The starting design is a helical minibinder of 63 residues, modelled with its third and fourth helices lying across strands and loops of its target, a surface layer protein A domain-containing protein from Secundilactobacillus kimchicus. All structures and binding effects described here are computed predictions, and none has been measured.

The target sequence, which may be one domain of the protein, is: MKKSVLATLALSAGLVGGLISTQSASAKTTYVSAMPKAFRHTWYRGNQSLRFTAHTWANGVKGQKFAYVAKFKKVIRFKIKGGYEYIPAVNADVPAFVVKHNHLYAKNQQDGWDRYHR

The starting binder is: SFRKVIKRMSSVEEILAYTREVLRERAGSPGLKQDASELLQAAVDKIDDPADARRVLEVVRGV

Here is the predicted structure of the unmutated complex.
């Protein structure tokens, strides 16, 4: 696949004006203070719903109020082939998340990806 | 509390060793996932280098 997406994702996936460019150009793990804007939507997979804000993660059933909302102060961003994974540090079960091409991917416990749409 | 213990530690290696020890001692207990989540949150609050915080996440993941 395309390696050049990496540099573009680094600029577009980070905080606007907030990502510090002093970090190494090689594979890096960083803290960011918020989920990037690309994540900040409501996402659906079957009857499941998932929503991010800058500092919250919510899960629920499609068409119902969110029953669970978790707050976080820090997000671990990890470099992967083709972009970055984002891990809000809320609990031991938290997935790594990726947004690509208007879909949210949540890493499941079998090392696969659950795909959500908008 | 795990947070108080971790706050006093001076290295990531101490935090990793403590995290592994707690998980080993409490393996099979009904509260293990909650303990693991508390350990992770305490470690992320204490550890300045996120690569090291990720190492703790990988230790607690899947318990």
């Amino acid at each position: 696949m395309k390696k050049s997406v990496l540099a573009t994702l680094a600029l577009s996936a980070g905080l606007v004006g907030g990502l510090i460019s002093t970090q190494s150009a090689s594979a890096k793990t960083t803290y960011v203070s918020a989920m990037p804007k690309a994540f900040r939507h409501t996402w659906y997979r079957g009857n499941q719903s998932l929503r991010f804000t800058a500092h919250t993660w919510a899960n629920g059933v499609k068409g119902q109020k969110f029953a669970y909302v978790a707050k976080f102060k820090k997000v671990i961003r990890f470099k992967i082939k083709g972009g970055y994974e984002y891990i809000p540090a809320v609990n031991a079960d938290v997935p790594a998340f990726v947004v690509k091409h208007n879909h949210l991917y949540a890493k499941n416990q079998q090392d696969g990806w659950d795909r959500y749409h908008r | 509390s795990f947070r108080k213990v971790i706050k006093r530690m001076s290295s990531v290696e101490e935090i990793l060793a403590y995290t592994r020890e707690v998980l080993r001692e409490r393996a099979g207990s009904p509260g293990l996932k909650q303990d693991a989540s508390e350990l992770l949150q305490a470690a992320v609050d204490k550890i300045d280098d996120p690569a090291d915080a990720r190492r703790v996440l990988e230790v607690v993941r899947g318990v």

Helix 3 follows a target loop. Binder Lys33 forms a salt bridge with target Asp93, binder Ser37 and Leu40 rest against target Asn91, and binder Ser37 and Gln41 hydrogen-bond to the target backbone at Ala92 and Val90, respectively. Binder Val44 meets target Tyr31, Lys74 and Ala89, and the backbone of Ile47, in the binder's connecting loop, hydrogen-bonds to the same tyrosine.

On helix 4, Pro50 lies against the target strand from Thr29 to Tyr31. Binder Ala53, Arg54, Leu57 and Val60 touch target Tyr31, Phe78, Ile87 and Ala92, in that order, and binder Arg61 hydrogen-bonds to the backbone of target Val94. This is the initial working design, meaning the best so far and the one on which each variant is built.

The first variant changes Ala53 to Met and Val60 to Ile, and predicted affinity falls. The original side chains sit against target Tyr31 and Ala92 from opposite ends of helix 4. Both replacements stay nonpolar but add bulk, so crowding is plausible. The variant has no reliable pose, however, and neither edit can be singled out.

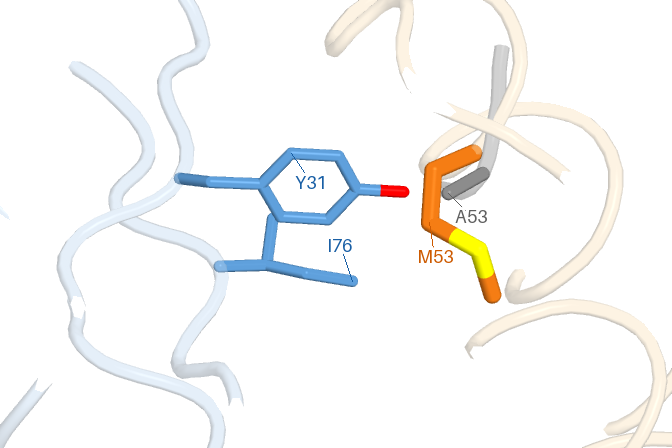
Ala53 to Met is overlaid on the earlier pose, with the old side chain gray, the new one orange, and target Tyr31 and Ile76 blue. Each close-up shows one of several predicted models, with close polar atoms joined by dashes; the description keeps to bonds found in a majority of the models.

Gln41 to Met, paired with Ala51 to Thr, is predicted to be deleterious. Methionine cannot reproduce the glutamine side chain's hydrogen bond to the backbone of target Val90, whereas binder Ala51 only grazes target Thr29. That makes position 41 the likelier cause, though the edits are not separated and their new contacts are uncertain.

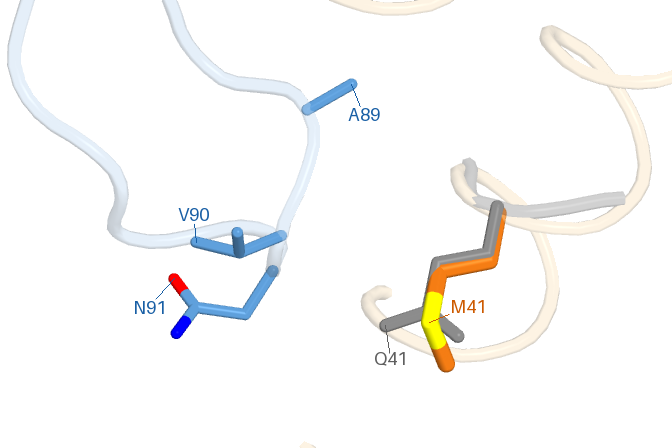
Gln41 to Met is overlaid on the earlier pose beside target Ala89, Val90 and Asn91.

Changing Arg61 to Gln leaves predicted affinity about where it was. Glutamine keeps the hydrogen bond to the backbone of target Val94, which suggests that this end of helix 4 can do without a positive charge. The working design retains arginine.

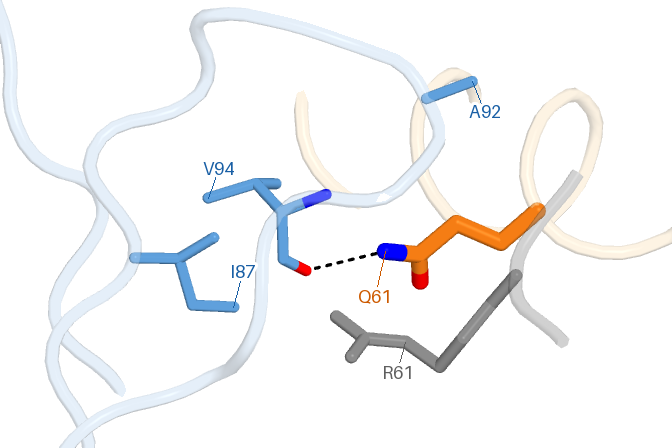
Arg61 to Gln appears with target Ile87, Ala92 and Val94.

With Arg54 to Ala, predicted affinity drops. Arginine is more than a charge: its long chain and flat tip offer packing surface, here to the ring of target Phe78. Alanine probably cannot span that distance from helix 4, although the variant cannot be placed with confidence.

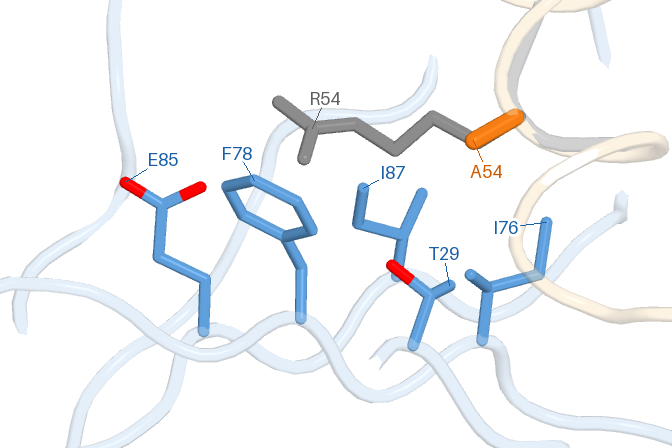
Arg54 to Ala is overlaid on the earlier pose near target Ile76, Phe78 and Ile87.

The combination of Asp45 to Glu and Pro50 to Asn is predicted to be deleterious. Binder Asp45 only brushes target Lys74, while binder Pro50 lies along target Thr29, Thr30 and Tyr31. Trading that rigid ring for a flexible, polar side chain could cost both packing and local shape, but with paired edits and no dependable pose this remains a guess.

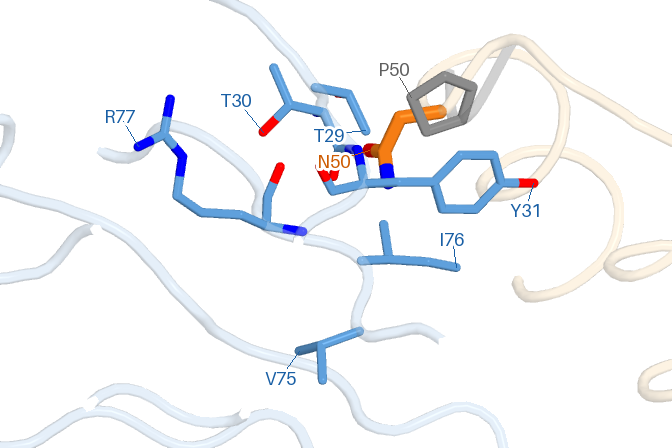
Pro50 to Asn is overlaid on the earlier pose by target Thr29, Thr30, Tyr31 and Ile76.

Predicted affinity falls when the edit is Leu40 to Thr. Leucine reaches from helix 3 to target Asn91, and where threonine would sit is unresolved. Threonine is shorter, more polar and less suited to a helix because it branches next to the backbone, and any of these could contribute.

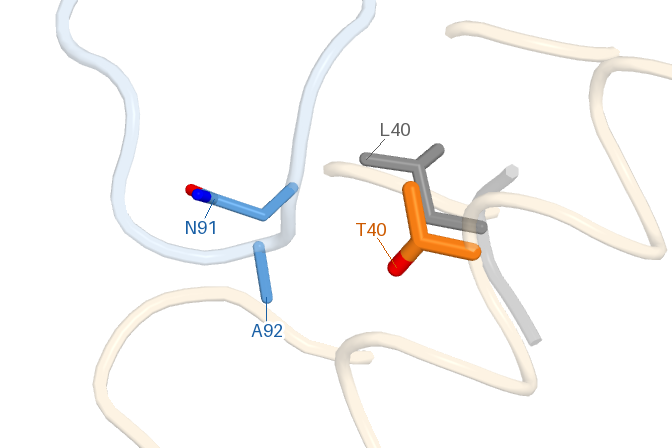
Leu40 to Thr is shown with target Asn91 and Ala92.

Lys33 to Arg together with Ala53 to Asn lowers predicted affinity. Arginine could in principle preserve the salt bridge to target Asp93, while asparagine brings a larger, polar group to the spot against target Tyr31. No trustworthy pose emerges, and this variant alone cannot tell us what either edit does.

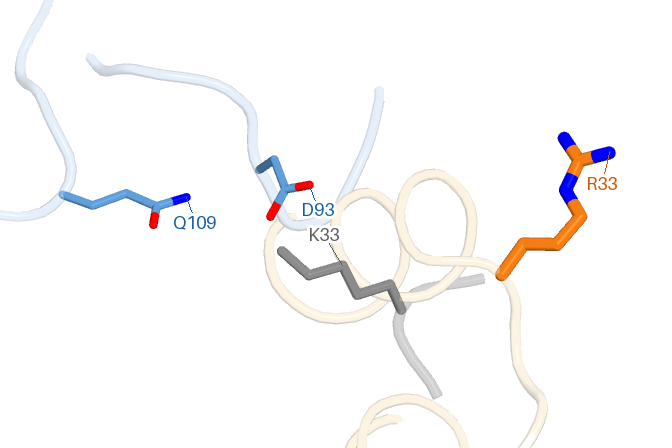
Lys33 to Arg is overlaid on the earlier pose near target Asp93 and Gln109.

Ala53 to Trp, made alone, is predicted to be deleterious. Aromatic rings often pack well together, but alanine's methyl group already reaches target Tyr31. The variant's placement is uncertain, and a reasonable inference is that tryptophan has no room. The starting sequence is still the working design.

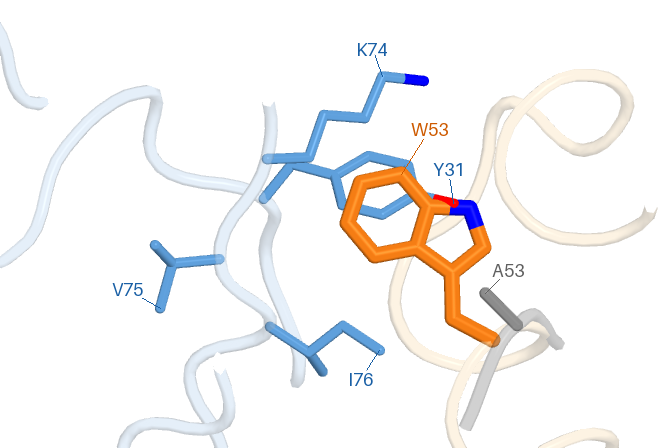
Ala53 to Trp is overlaid on the earlier pose beside target Tyr31, Lys74 and Ile76.

With Leu40 to Phe, predicted affinity rises sharply. Where leucine leans on the polar target residue Asn91, phenylalanine packs against target Ile76 and Ala89. Helix 4 gains too, as binder Pro50 now meets target Ile76 and binder Leu57 meets target Ala92. The ring seems to reach a hydrophobic patch that leucine and threonine are too short to cover, letting both helices settle. This variant becomes the working design.

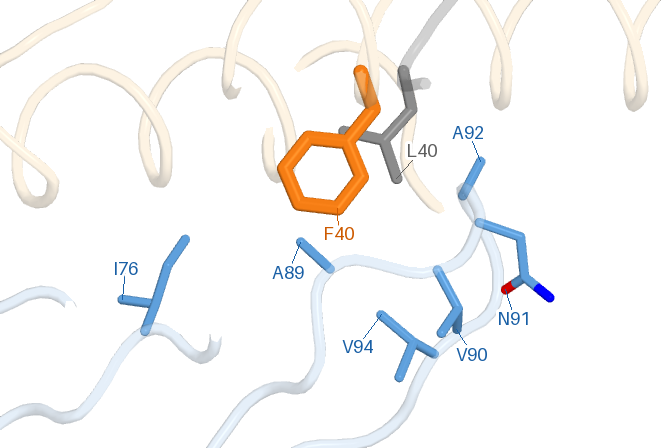
Leu40 to Phe appears among target Ile76, Ala89, Asn91 and Ala92.

Asp48 to Tyr is predicted to be strongly deleterious. This binder loop residue makes only glancing contact with target Thr22 and Tyr31, and the variant has no reliable pose, so contacts do not explain the loss. Aspartate often stabilizes turns and may help shape the connection between the binding helices.

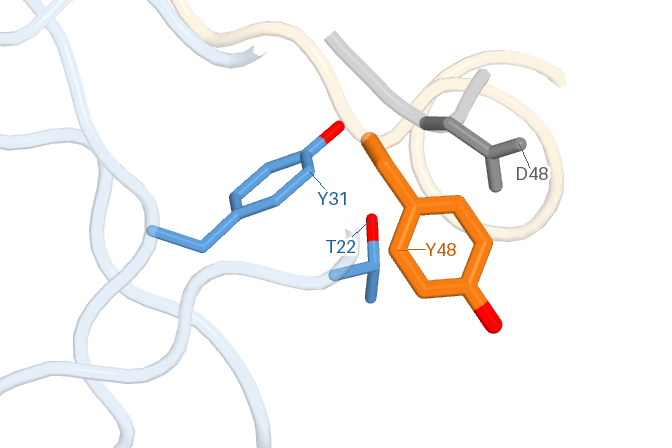
Asp48 to Tyr is overlaid on the earlier pose near target Thr22 and Tyr31.

Combining Phe40 to Leu with Ala53 to Lys makes predicted affinity fall steeply. The first edit removes the ring that covers target Ile76 and Ala89, and the second puts a long, charged chain beside target Tyr31. The new contacts are uncertain, and since undoing the earlier gain could itself explain a large loss, lysine's share is unknown.

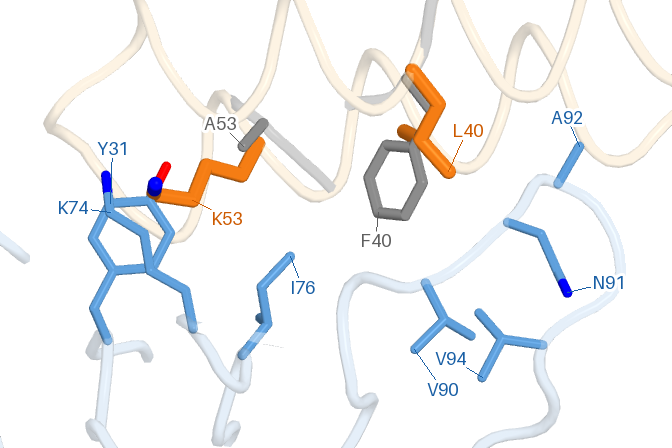
Phe40 to Leu and Ala53 to Lys are overlaid on the earlier pose with target Tyr31, Ile76 and Asn91.

Val5 to Arg, made along with Arg61 to Gln, is predicted to be beneficial. Binder Gln61 keeps the hydrogen bond to the backbone of target Val94 and also bonds to that of Ala92, which suits an amide able to both donate and accept. Position 5, in helix 1, has no lasting target contact before or after. It is tempting to credit glutamine, but that edit was neutral alone in the starting design, so the gain could depend on Phe40 or come from Arg5. Both edits are carried forward.

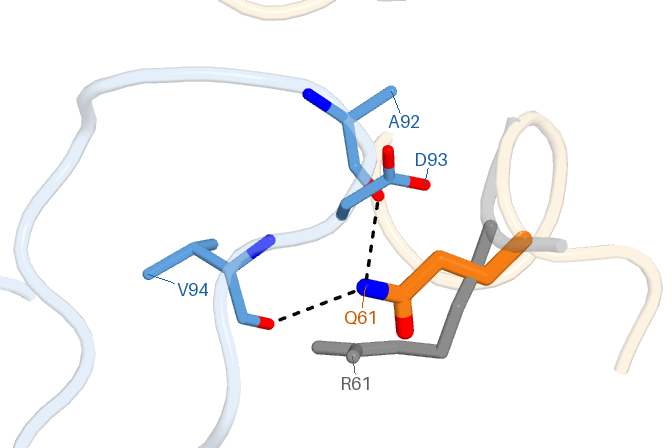
Arg61 to Gln is shown by target Ala92, Asp93 and Val94, with the old binder overlaid on the new pose.

Val60 to Tyr brings a large fall in predicted affinity. Tyrosine touches target Ala92 just as valine does, but binder Leu57 loses a contact it has in the working design with target Val94. The bigger ring may prop this end of helix 4 away from the target, a reminder to inspect an edit's neighbours.

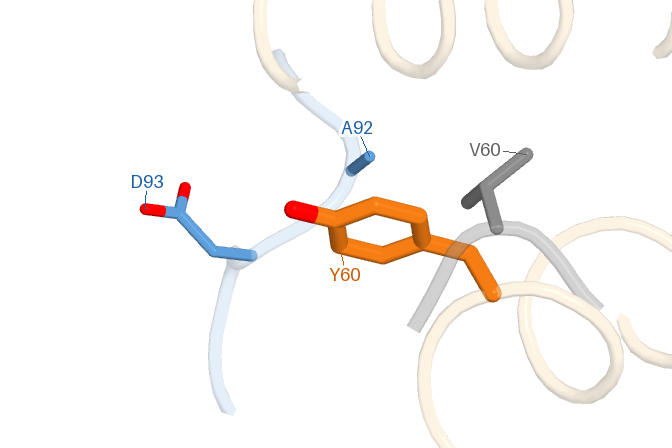
Val60 to Tyr is drawn beside target Ala92 and Asp93.

Phe40 to Tyr is predicted to be highly deleterious. The ring still meets target Ala89 but exchanges target Ile76 for Asn91. Binder Pro50 also loses target Ile76, and binder Leu57 loses target Val94. The only chemical addition is a hydroxyl, which is costly to bury without a partner and probably displaces the ring from the hydrophobic patch.

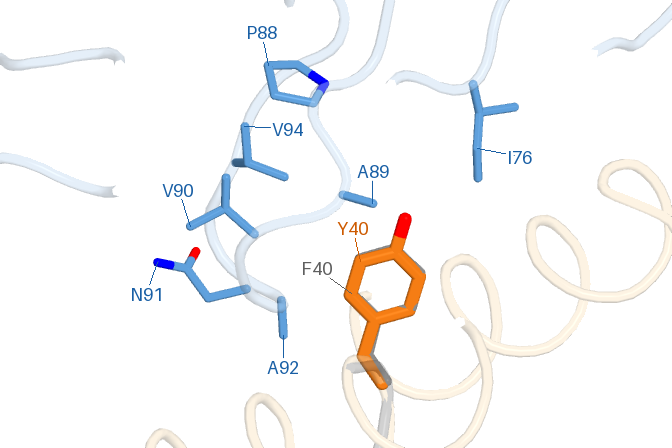
Phe40 to Tyr appears with target Ile76, Ala89, Asn91 and Val94.

The edit Val12 to Gln is predicted to be neutral. Neither side chain makes a persistent target contact from this position in helix 2, which fits the lack of effect. The working design keeps valine.

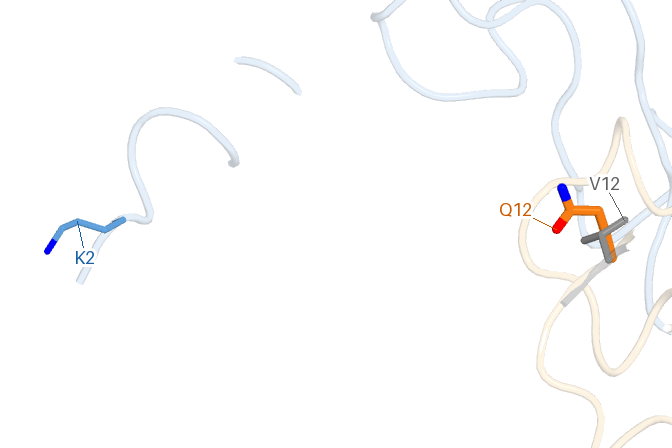
Val12 to Gln is shown with target Lys2.

For Pro50 to Phe, predicted affinity falls a long way. Proline fits against target Thr29, Thr30, Tyr31 and Ile76, and the variant cannot be positioned reliably. Proline is compact and well suited to the start of a helix, so phenylalanine may disturb both the fit and the backbone. The earlier variant containing Asn50 is consistent with this reading.

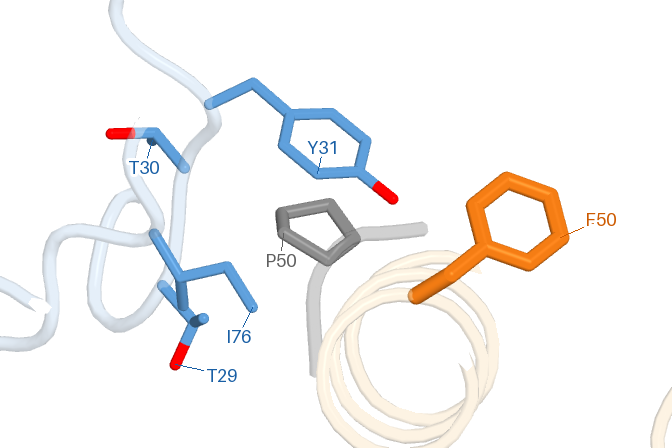
Pro50 to Phe is overlaid on the earlier pose against target Thr29, Thr30, Tyr31 and Ile76.

Ala53 to Ile is predicted to be strongly deleterious. Alanine's contact with target Tyr31 gives way to an unresolved pose. Isoleucine is nonpolar, so size looks a likelier problem than polarity. Tryptophan alone points the same way, as do methionine, asparagine and lysine, though those came with other edits.

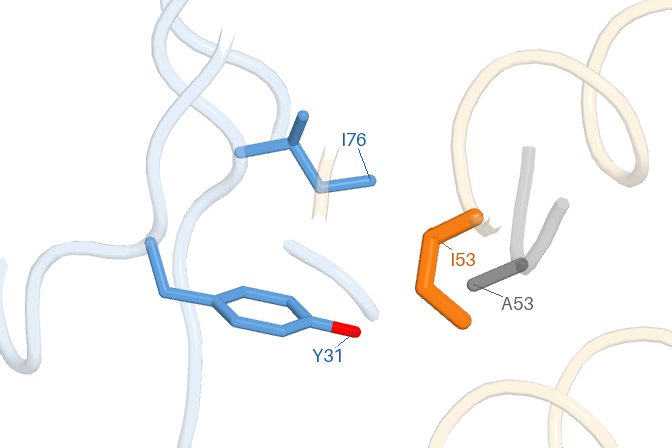
Ala53 to Ile is drawn next to target Tyr31 and Ile76.

Changing Asp49 to Glu lowers predicted affinity greatly. The aspartate only skims target Tyr31, the charge is unchanged, and the variant gives no dependable contacts to explain the result. An aspartate just before a helix often caps it by hydrogen-bonding to exposed backbone amides, and the longer glutamate may do that poorly for helix 4.

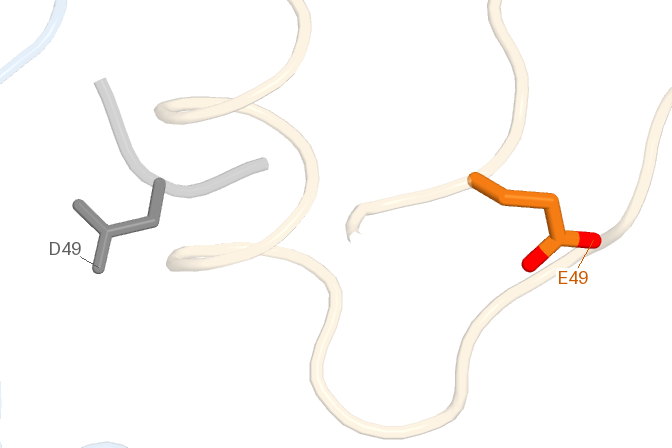
Asp49 to Glu is overlaid on the earlier pose, with no target residue close enough to draw.

With Lys33 to Arg on its own, predicted affinity rises. The salt bridge to target Asp93 persists while lysine's packing against that residue is lost, so the contacts alone do not explain the gain. Arginine's flat guanidinium group may pair with the carboxylate in a better geometry. In hindsight, Asn53 is the likelier culprit in the earlier variant containing this edit, although the background differs. Arg33 joins the working design.

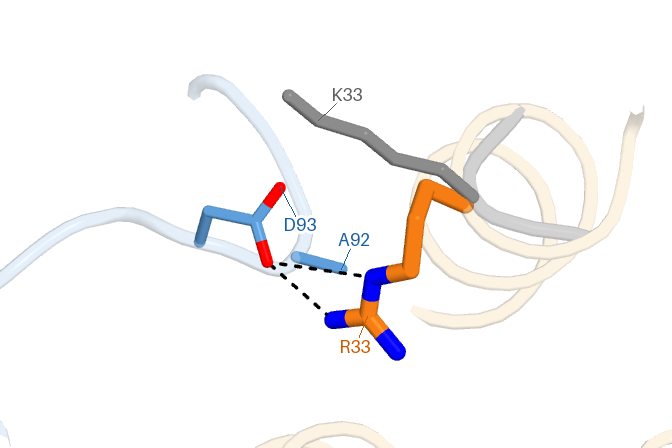
Lys33 to Arg is shown beside target Ala92 and Asp93.

The best design overall carries Val5 to Arg, Lys33 to Arg, Leu40 to Phe and Arg61 to Gln. It is predicted to bind far better than the start, and its interface is modelled with confidence.

Its sequence is: SFRKRIKRMSSVEEILAYTREVLRERAGSPGLRQDASELFQAAVDKIDDPADARRVLEVVQGV

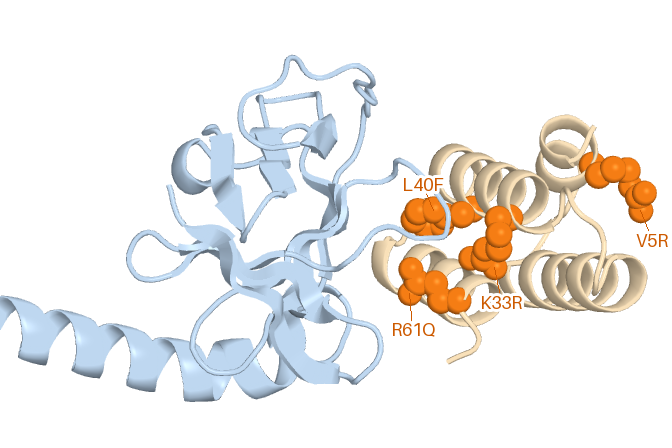
The whole final complex shows the target in pale blue and the binder in pale orange, with side chains that differ from the start as orange spheres.

Against this target, the predictions favor a closely fitted nonpolar centre. Phenylalanine at binder position 40, covering target Ile76 and Ala89 and also touching Asn91 in the final model, gives the largest predicted gain. Around it they favor compact residues: Pro50 along the target strand at Thr29 to Tyr31, Ala53 against target Tyr31, and Val60 against target Ala92. Binder position 54 appears to need the reach of arginine to meet target Ile76 and Phe78. Binder Val44 and Leu57 complete the packing, though neither was varied.

Along the target loop from Val90 to Val94, the predictions favor polar partners. Binder Arg33 pairs with target Asp93, and binder Ser37, Gln41 and Gln61 hydrogen-bond to the loop's backbone, although among these only Arg33 shows a predicted benefit in isolation. The changes to avoid, by the same predictions, are extra bulk at binder positions 50, 53 and 60, a shorter or hydroxyl-bearing side chain at 40, and truncation at 54. The binder's loop residues Asp48 and Asp49 also appear worth keeping, even though they hardly meet the target.